# A minibinder against CyaY, one side chain at a time

Our target was CyaY, an iron-sulfur cluster assembly protein from Actinobacillus pleuropneumoniae serotype 5b. The site lay across a set of its strands, together with the neighbouring loops and a short helical segment.

Here is the target sequence: MNVAEFHQKVEQVWQQIEEKIDDEALSIDTEIHGAVCTLTFDDESQIIINKQEAMLELWLASKLGGFHFAFRDGEWVTAEGRSFWTHLEEAFARHGEQISF

And here is the starting design, an 89-residue minibinder: SKELAVALAKKLGKELRKFAKKELKEGAKEASPEAAAMAKRIAKFFSDQAIKTLLKMAAKGEITLSELERQFSEYRVALKLMIKIINQP

A model of the two together, with the target as the first chain:
């Protein structure tokens, strides 16, 4: 994966998050600035997703801690093979919202 | 040169670790002991991976001095945000 492909795949992640929040009409403020996507929940708690160009990784931080993902075989996964979307769903639940991507 | 890039990466890496210690200390003031411990583990792992990645690129001549500074600057921003988020009440 080169840097251009990395940014393209991350754009797909941003689009999926925004579209799903809108489709479910969730009260979540989504801000995307440069390398950081910030989700702000009603209780003012936050999840961030950060793209790391040199590492070719996504990083997810929430009340559950921090996780990092590489694009492997068409999916964003941890070293253990766990999906980014599963981790994001668990983070949403910890922050009070039910969602399925 | 490669030697200049490696020297700069080492300097900036040391500064990143110092920055992480400062942010962890600040974040821990209002965090639970469990959150503060998690933030410390994540910050150490992130810093170690960031430094390893950029040192390798510098040693291979794959990164310019200006790009090295830009990447470390972005790492400081990301690290600060992650520490804040993990420590949030």
């Amino acid at each position: 994966m080169n840097v251009a492909e990395f940014h393209q795949k991350v754009e797909q992640v941003w689009q999926q998050i925004e579209e799903k929040i809108d489709d479910e009409a969730l009260s979540i403020d989504t801000e995307i600035h440069g390398a950081v996507c910030t989700l702000t929940f009603d209780d003012e708690s936050q999840i961030i997703i950060n793209k790391q160009e040199a590492m070719l990784e996504l990083w997810l931080a929430s009340k559950l801690g921090g996780f990092h993902f590489a694009f492997r075989d068409g999916e964003w996964v941890t070293a253990e093979g766990r999906s980014f979307w599963t981790h994001l769903e668990e983070a949403f639940a910890r922050h009070g919202e039910q969602i399925s991507f | 040169s490669k030697e200049l890039a490696v020297a700069l990466a080492k300097k900036l890496g040391k500064e990143l670790r110092k920055f992480a210690k400062k942010e962890l200390k600040e974040g821990a003031k209002e965090a639970s002991p469990e959150a503060a411990a998690m933030a410390k583990r994540i910050a150490k792992f992130f810093s170690d991976q960031a430094i390893k990645t950029l040192l390798k690129m510098a040693a291979k001549g794959e990164i310019t001095l200006s790009e090295l500074e830009r990447q470390f600057s972005e790492y400081r921003v990301a690290l600060k945000l992650m520490i804040k988020i993990i420590n949030q009440p």

Every structure and binding effect that follows was computed, and would need confirming by experiment.

Two binder helices covered the site. From helix 2, F45 and F46 rested against the target's W59. From helix 3, L81, M82 and I85 lay over the strands, while R70 and Q71 made polar contacts with the target's E53.

## The loop and the strand surface

The first design carried M38L on the binder, and its predicted affinity decreased relative to the start. The methionine, on helix 2, had reached both L64 and G65 of the target. Leucine kept only G65, and the binder's F46 and M82 also lost some packing. Both side chains are hydrophobic, so perhaps what mattered was methionine's longer, more flexible reach. M38 stayed.

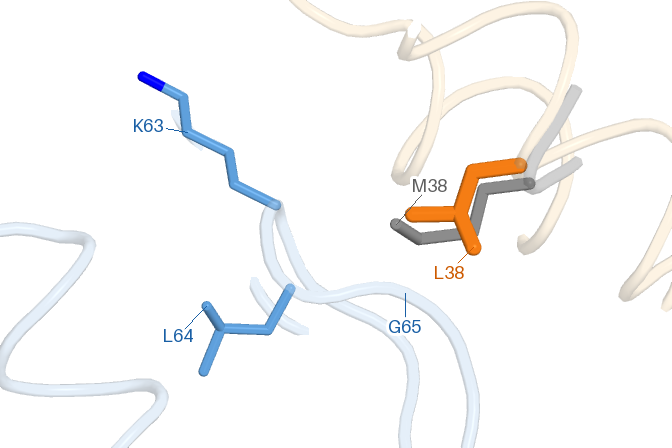
M38L beside the target's K63, L64 and G65, with the old side chain in gray, the new one in orange and target residues in blue. These views use one predicted model apiece and draw its polar contacts as dashes; a bond that most other predictions lack is treated as absent in the text.

For binding to the target, L81Y was predicted to be strongly detrimental. Leucine on helix 3 had rested on the target's V36, and tyrosine reached I48 as well. Yet on helix 2, the binder's M38, F46 and T53 all lost contacts. The larger ring may have shifted how the whole binder sat, and the start remained the best design so far.

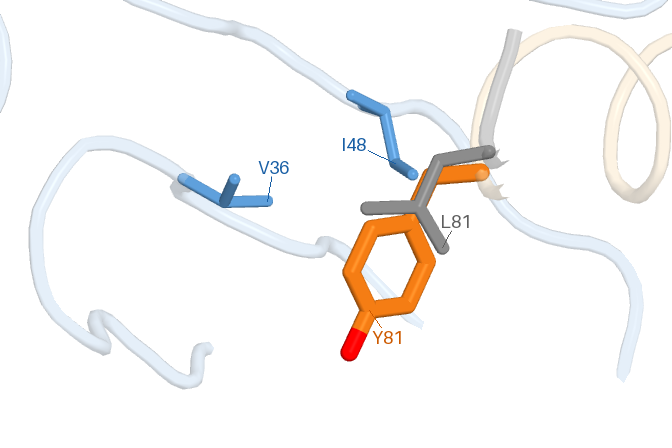
L81Y with the target's V36 and I48.

## Around the target's Q52 and W59

The replacement A50N roughly matched the start in computed binding. Alanine on helix 2 had only grazed the target's M55, whereas asparagine made a hydrogen bond to Q52. Helix 3 gained packing against the target's I48 and N50, but contacts with its M55 and L64 fell away. Gains and losses may have cancelled, and asparagine was not kept.

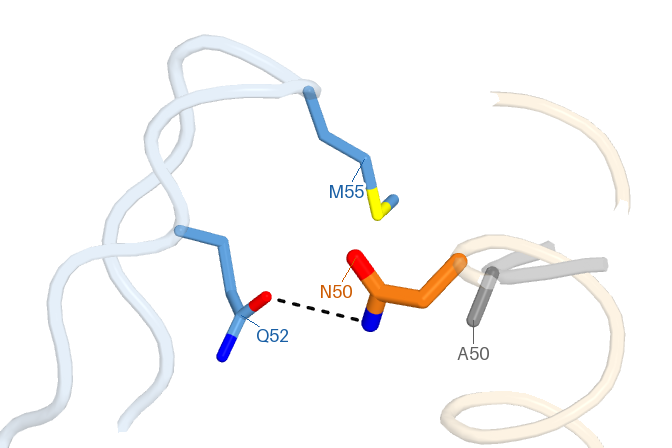
A50N with the target's Q52 and M55.

The predicted effect of A50T was that binding got stronger. Threonine also hydrogen-bonded to the target's Q52, so that bond alone hardly explains the gain. This time, though, the binder's Y75 also formed hydrogen bonds to the target's Q52 and to the backbone of E53 and A54. The compact threonine plausibly let those polar groups settle together. This became the best design so far.

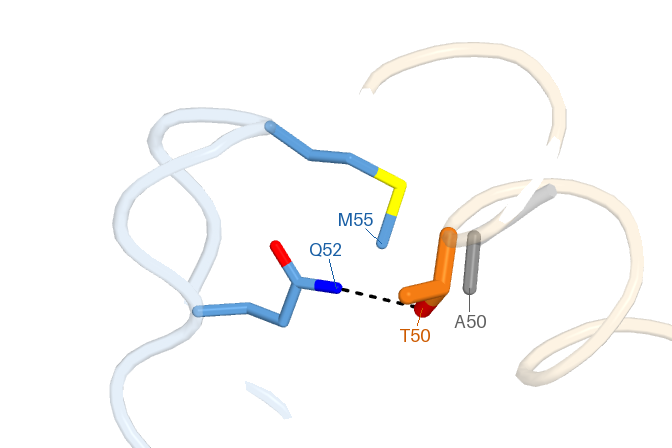
A50T with the target's Q52 and M55.

With I42F added, modelled affinity was about level with the best design so far. Isoleucine on helix 2 had lain against the target's G66, and phenylalanine extended to W59 too. Meanwhile, the binder's T50 lost its hydrogen bond, and M38 and Q49 lost packing. It looked like an even trade, and I42 stayed.

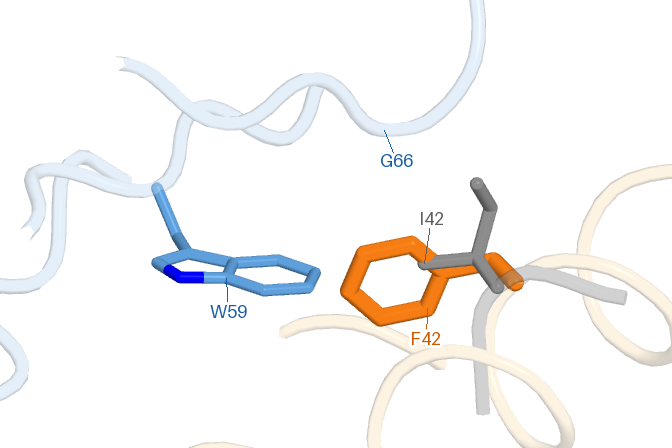
I42F with the target's W59 and G66.

For binding, F46Y was computed to be beneficial. Phenylalanine on helix 2 had sat against the target's Q52 and W59. Tyrosine preserved that packing, touched M55 and made a hydrogen bond to the target's N50, although the binder's Y75 gave up its bond to Q52. A ring tipped with a hydroxyl seems well suited to a spot where tryptophan lies beside polar amides. The best design so far now carried A50T+F46Y.

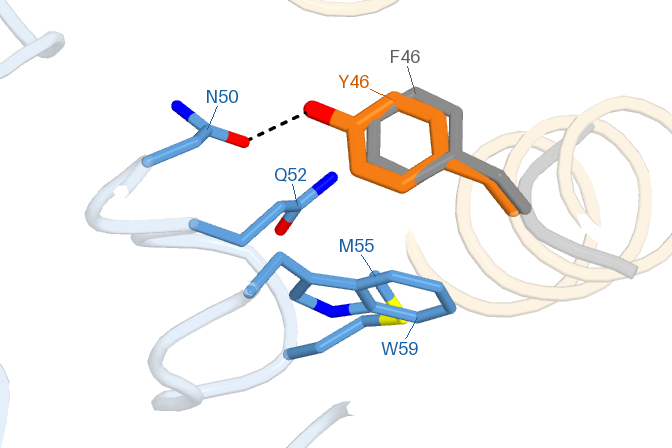
F46Y with the target's N50, Q52, M55 and W59.

## The strands beneath the binder's C-terminal end

Q88A performed about as well as the best design so far in the predictions. Glutamine, in the binder's tail, had leaned on the target's S45 and K63 and hydrogen-bonded to the backbone of Q46. Alanine merely brushed K63. Why so little effect? An exposed hydrogen bond competes with water, so this one may have been worth little. The replacement was not carried forward.

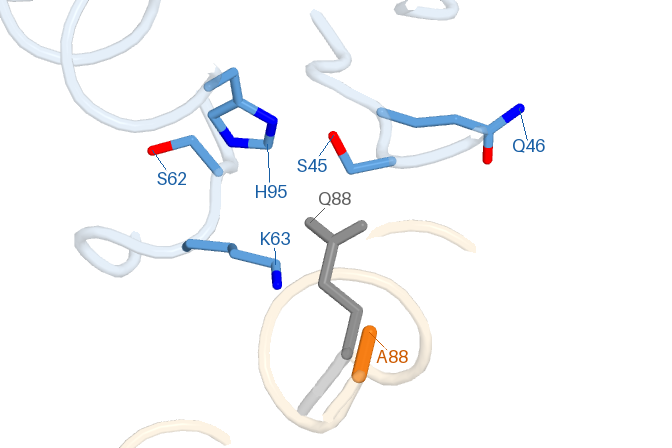
Q88A with the target's S45, Q46, S62, K63 and H95.

The expected effect of M82Y was weaker binding. Methionine on helix 3 had nestled among the target's I48, W59 and A61. Tyrosine left I48, added L60 and G66, and hydrogen-bonded to the backbone of L60 and F67. Those richer contacts do not explain the decline, though a rigid, polar ring may fit here less comfortably than a pliable chain. M82 stayed.

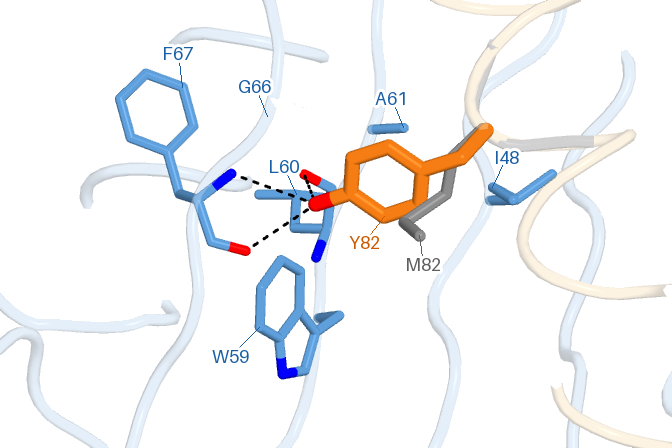
M82Y with the target's I48, W59, L60, A61, G66 and F67.

## The helical segment from E53 to M55

With T53F on the binder, predicted affinity was essentially that of the best design so far. Threonine on helix 2 had touched the target's A54, and phenylalanine covered M55 as well. But the binder's Y46 lost its own contact with M55, so one ring may simply have stood in for another. T53 was retained.

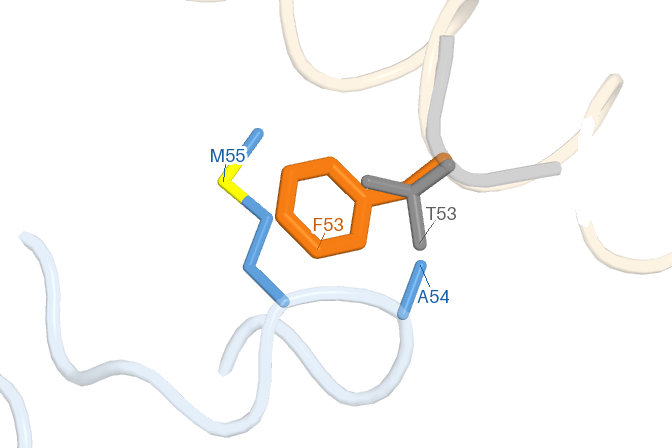
T53F with the target's A54 and M55.

For binding, T50P was modelled as severely detrimental. Proline lay against the target's M55 but lacked threonine's hydrogen bond to Q52, and the binder's T53 and L54 both came away from the target's A54. Proline also has no backbone amide hydrogen to donate, so it probably distorted helix 2. Threonine stayed.

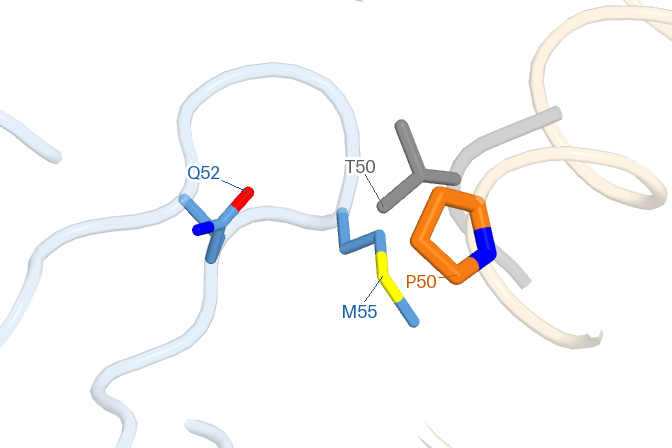
T50P with the target's Q52 and M55.

E67K probably underperformed the best design so far in computed binding. Glutamate on helix 3 had sat near the target's E53, negative beside negative, and lysine turned that into a salt bridge. However, the binder's R70 lost its own salt bridge to E53, and Y75 lost its hydrogen bond to that residue's backbone. Lysine seems to have displaced an existing partner, and it was not kept.

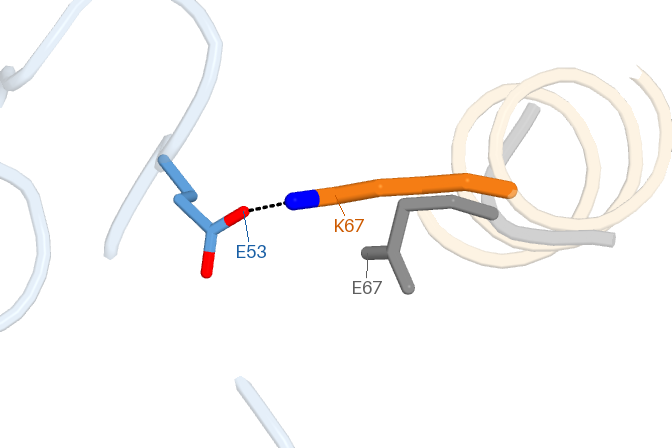
E67K with the target's E53.

## Across the face of the sheet

The predicted effect of F45H was that binding got much weaker. Phenylalanine on helix 2 had lain against the target's W59 and H68. With histidine, the binder could not be placed reliably, so there were no new contacts to trust. The smaller, more polar ring presumably made a poor substitute for a hydrophobic anchor. F45 stayed.

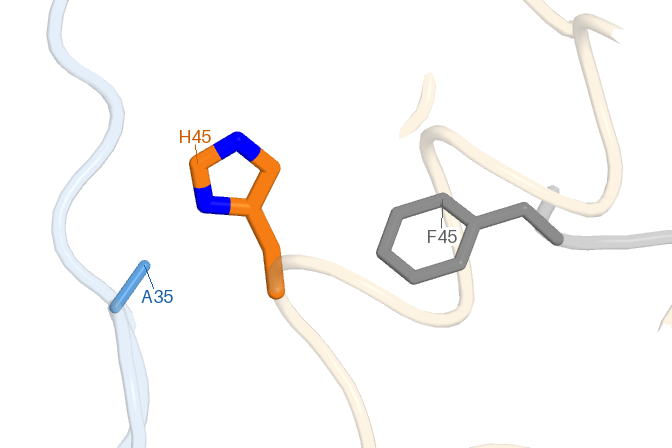
F45H with the target's A35, the old binder laid onto the new pose.

With K84Y on the binder, computed affinity stayed close to that of the best design so far. Lysine and tyrosine alike only skimmed the target's Q46 from helix 3. The position apparently lay too far to the side for the ring to help, and lysine remained.

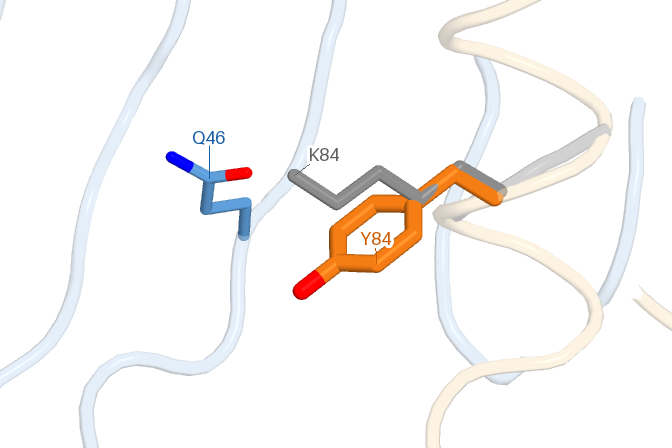
K84Y with the target's Q46.

I42F came up again, now on top of A50T+F46Y, and was predicted to be neutral for binding. As before, the ring added the target's W59 to isoleucine's contact with G66. This time the binder's M82 lost touch with W59, among other small shifts, again suggesting an exchange with no net benefit. Isoleucine was kept.

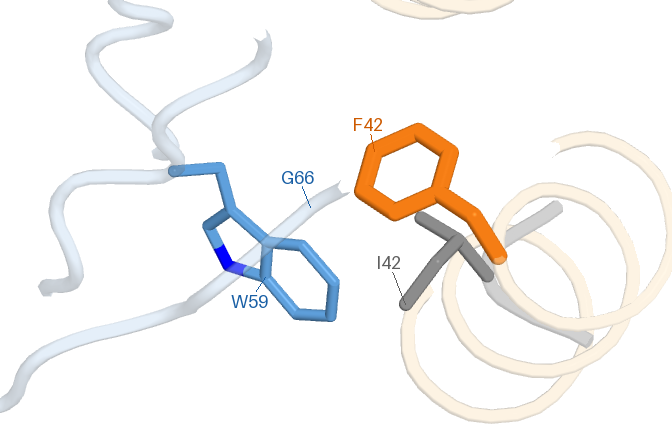
I42F beside the target's W59 and G66.

I85A outperformed the best design so far in predicted binding. Isoleucine on helix 3 had touched the target's Q46, I48, A61 and S62, while alanine kept only A61. But consider the other binder residues. L81 now reached the target's I48, I86 reached A61 and I42 reached W59, although M82 lost W59. Removing bulk may have let the surrounding side chains seat more snugly on the sheet. This replacement was carried forward.

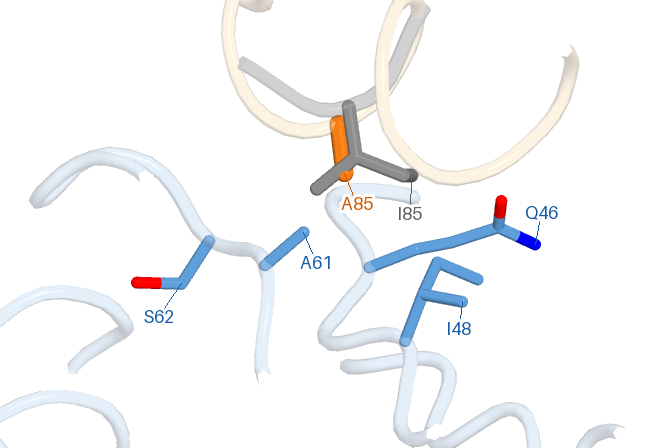
I85A with the target's Q46, I48, A61 and S62.

On that background, the expected effect of Y46G was weaker binding. Tyrosine had bonded to the target's N50 and rested on Q52 and W59, whereas glycine scarcely reached W59. The binder's T50 and Y75 lost hydrogen bonds too. Removing the ring likely left a gap, and glycine may also have loosened the helix. Tyrosine stayed.

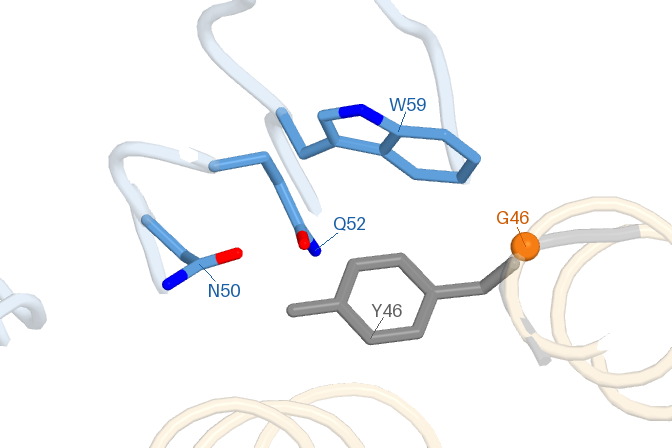
Y46G with the target's N50, Q52 and W59.

## The interface as a whole

The best design overall carried F46Y+A50T+I85A. It was predicted to bind far better than the start, and its interface was modelled with confidence.

Here is its sequence: SKELAVALAKKLGKELRKFAKKELKEGAKEASPEAAAMAKRIAKFYSDQTIKTLLKMAAKGEITLSELERQFSEYRVALKLMIKAINQP

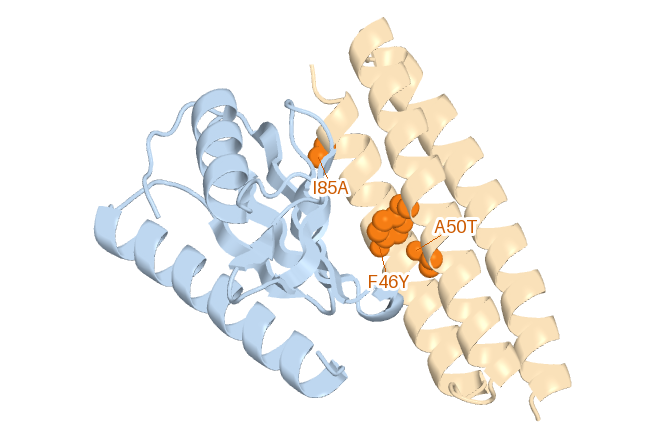
The whole final complex, with the target in pale blue, the binder in pale orange and the side chains that differ from the start as orange spheres.

So what did this target want from a binder? On helix 2, the predictions favored aromatic rings against the target's W59: phenylalanine at 45, and tyrosine at 46, where it could also bond to the target's N50. They favored threonine at 50, facing the target's Q52, and methionine over leucine at 38. On helix 3, they favored moderately sized hydrophobic side chains, L81 and M82, with a small alanine at 85. The replacements tried at binder positions 42, 53, 84 and 88 made little difference.

The predictions argued against histidine at 45, glycine at 46, proline at 50 and tyrosine at 81 or 82. They probably also disfavored lysine at 67, where the binder's R70 already paired with the target's E53. Above all, they favored side chains that fitted alongside their neighbours, even when a larger one touched more of the target.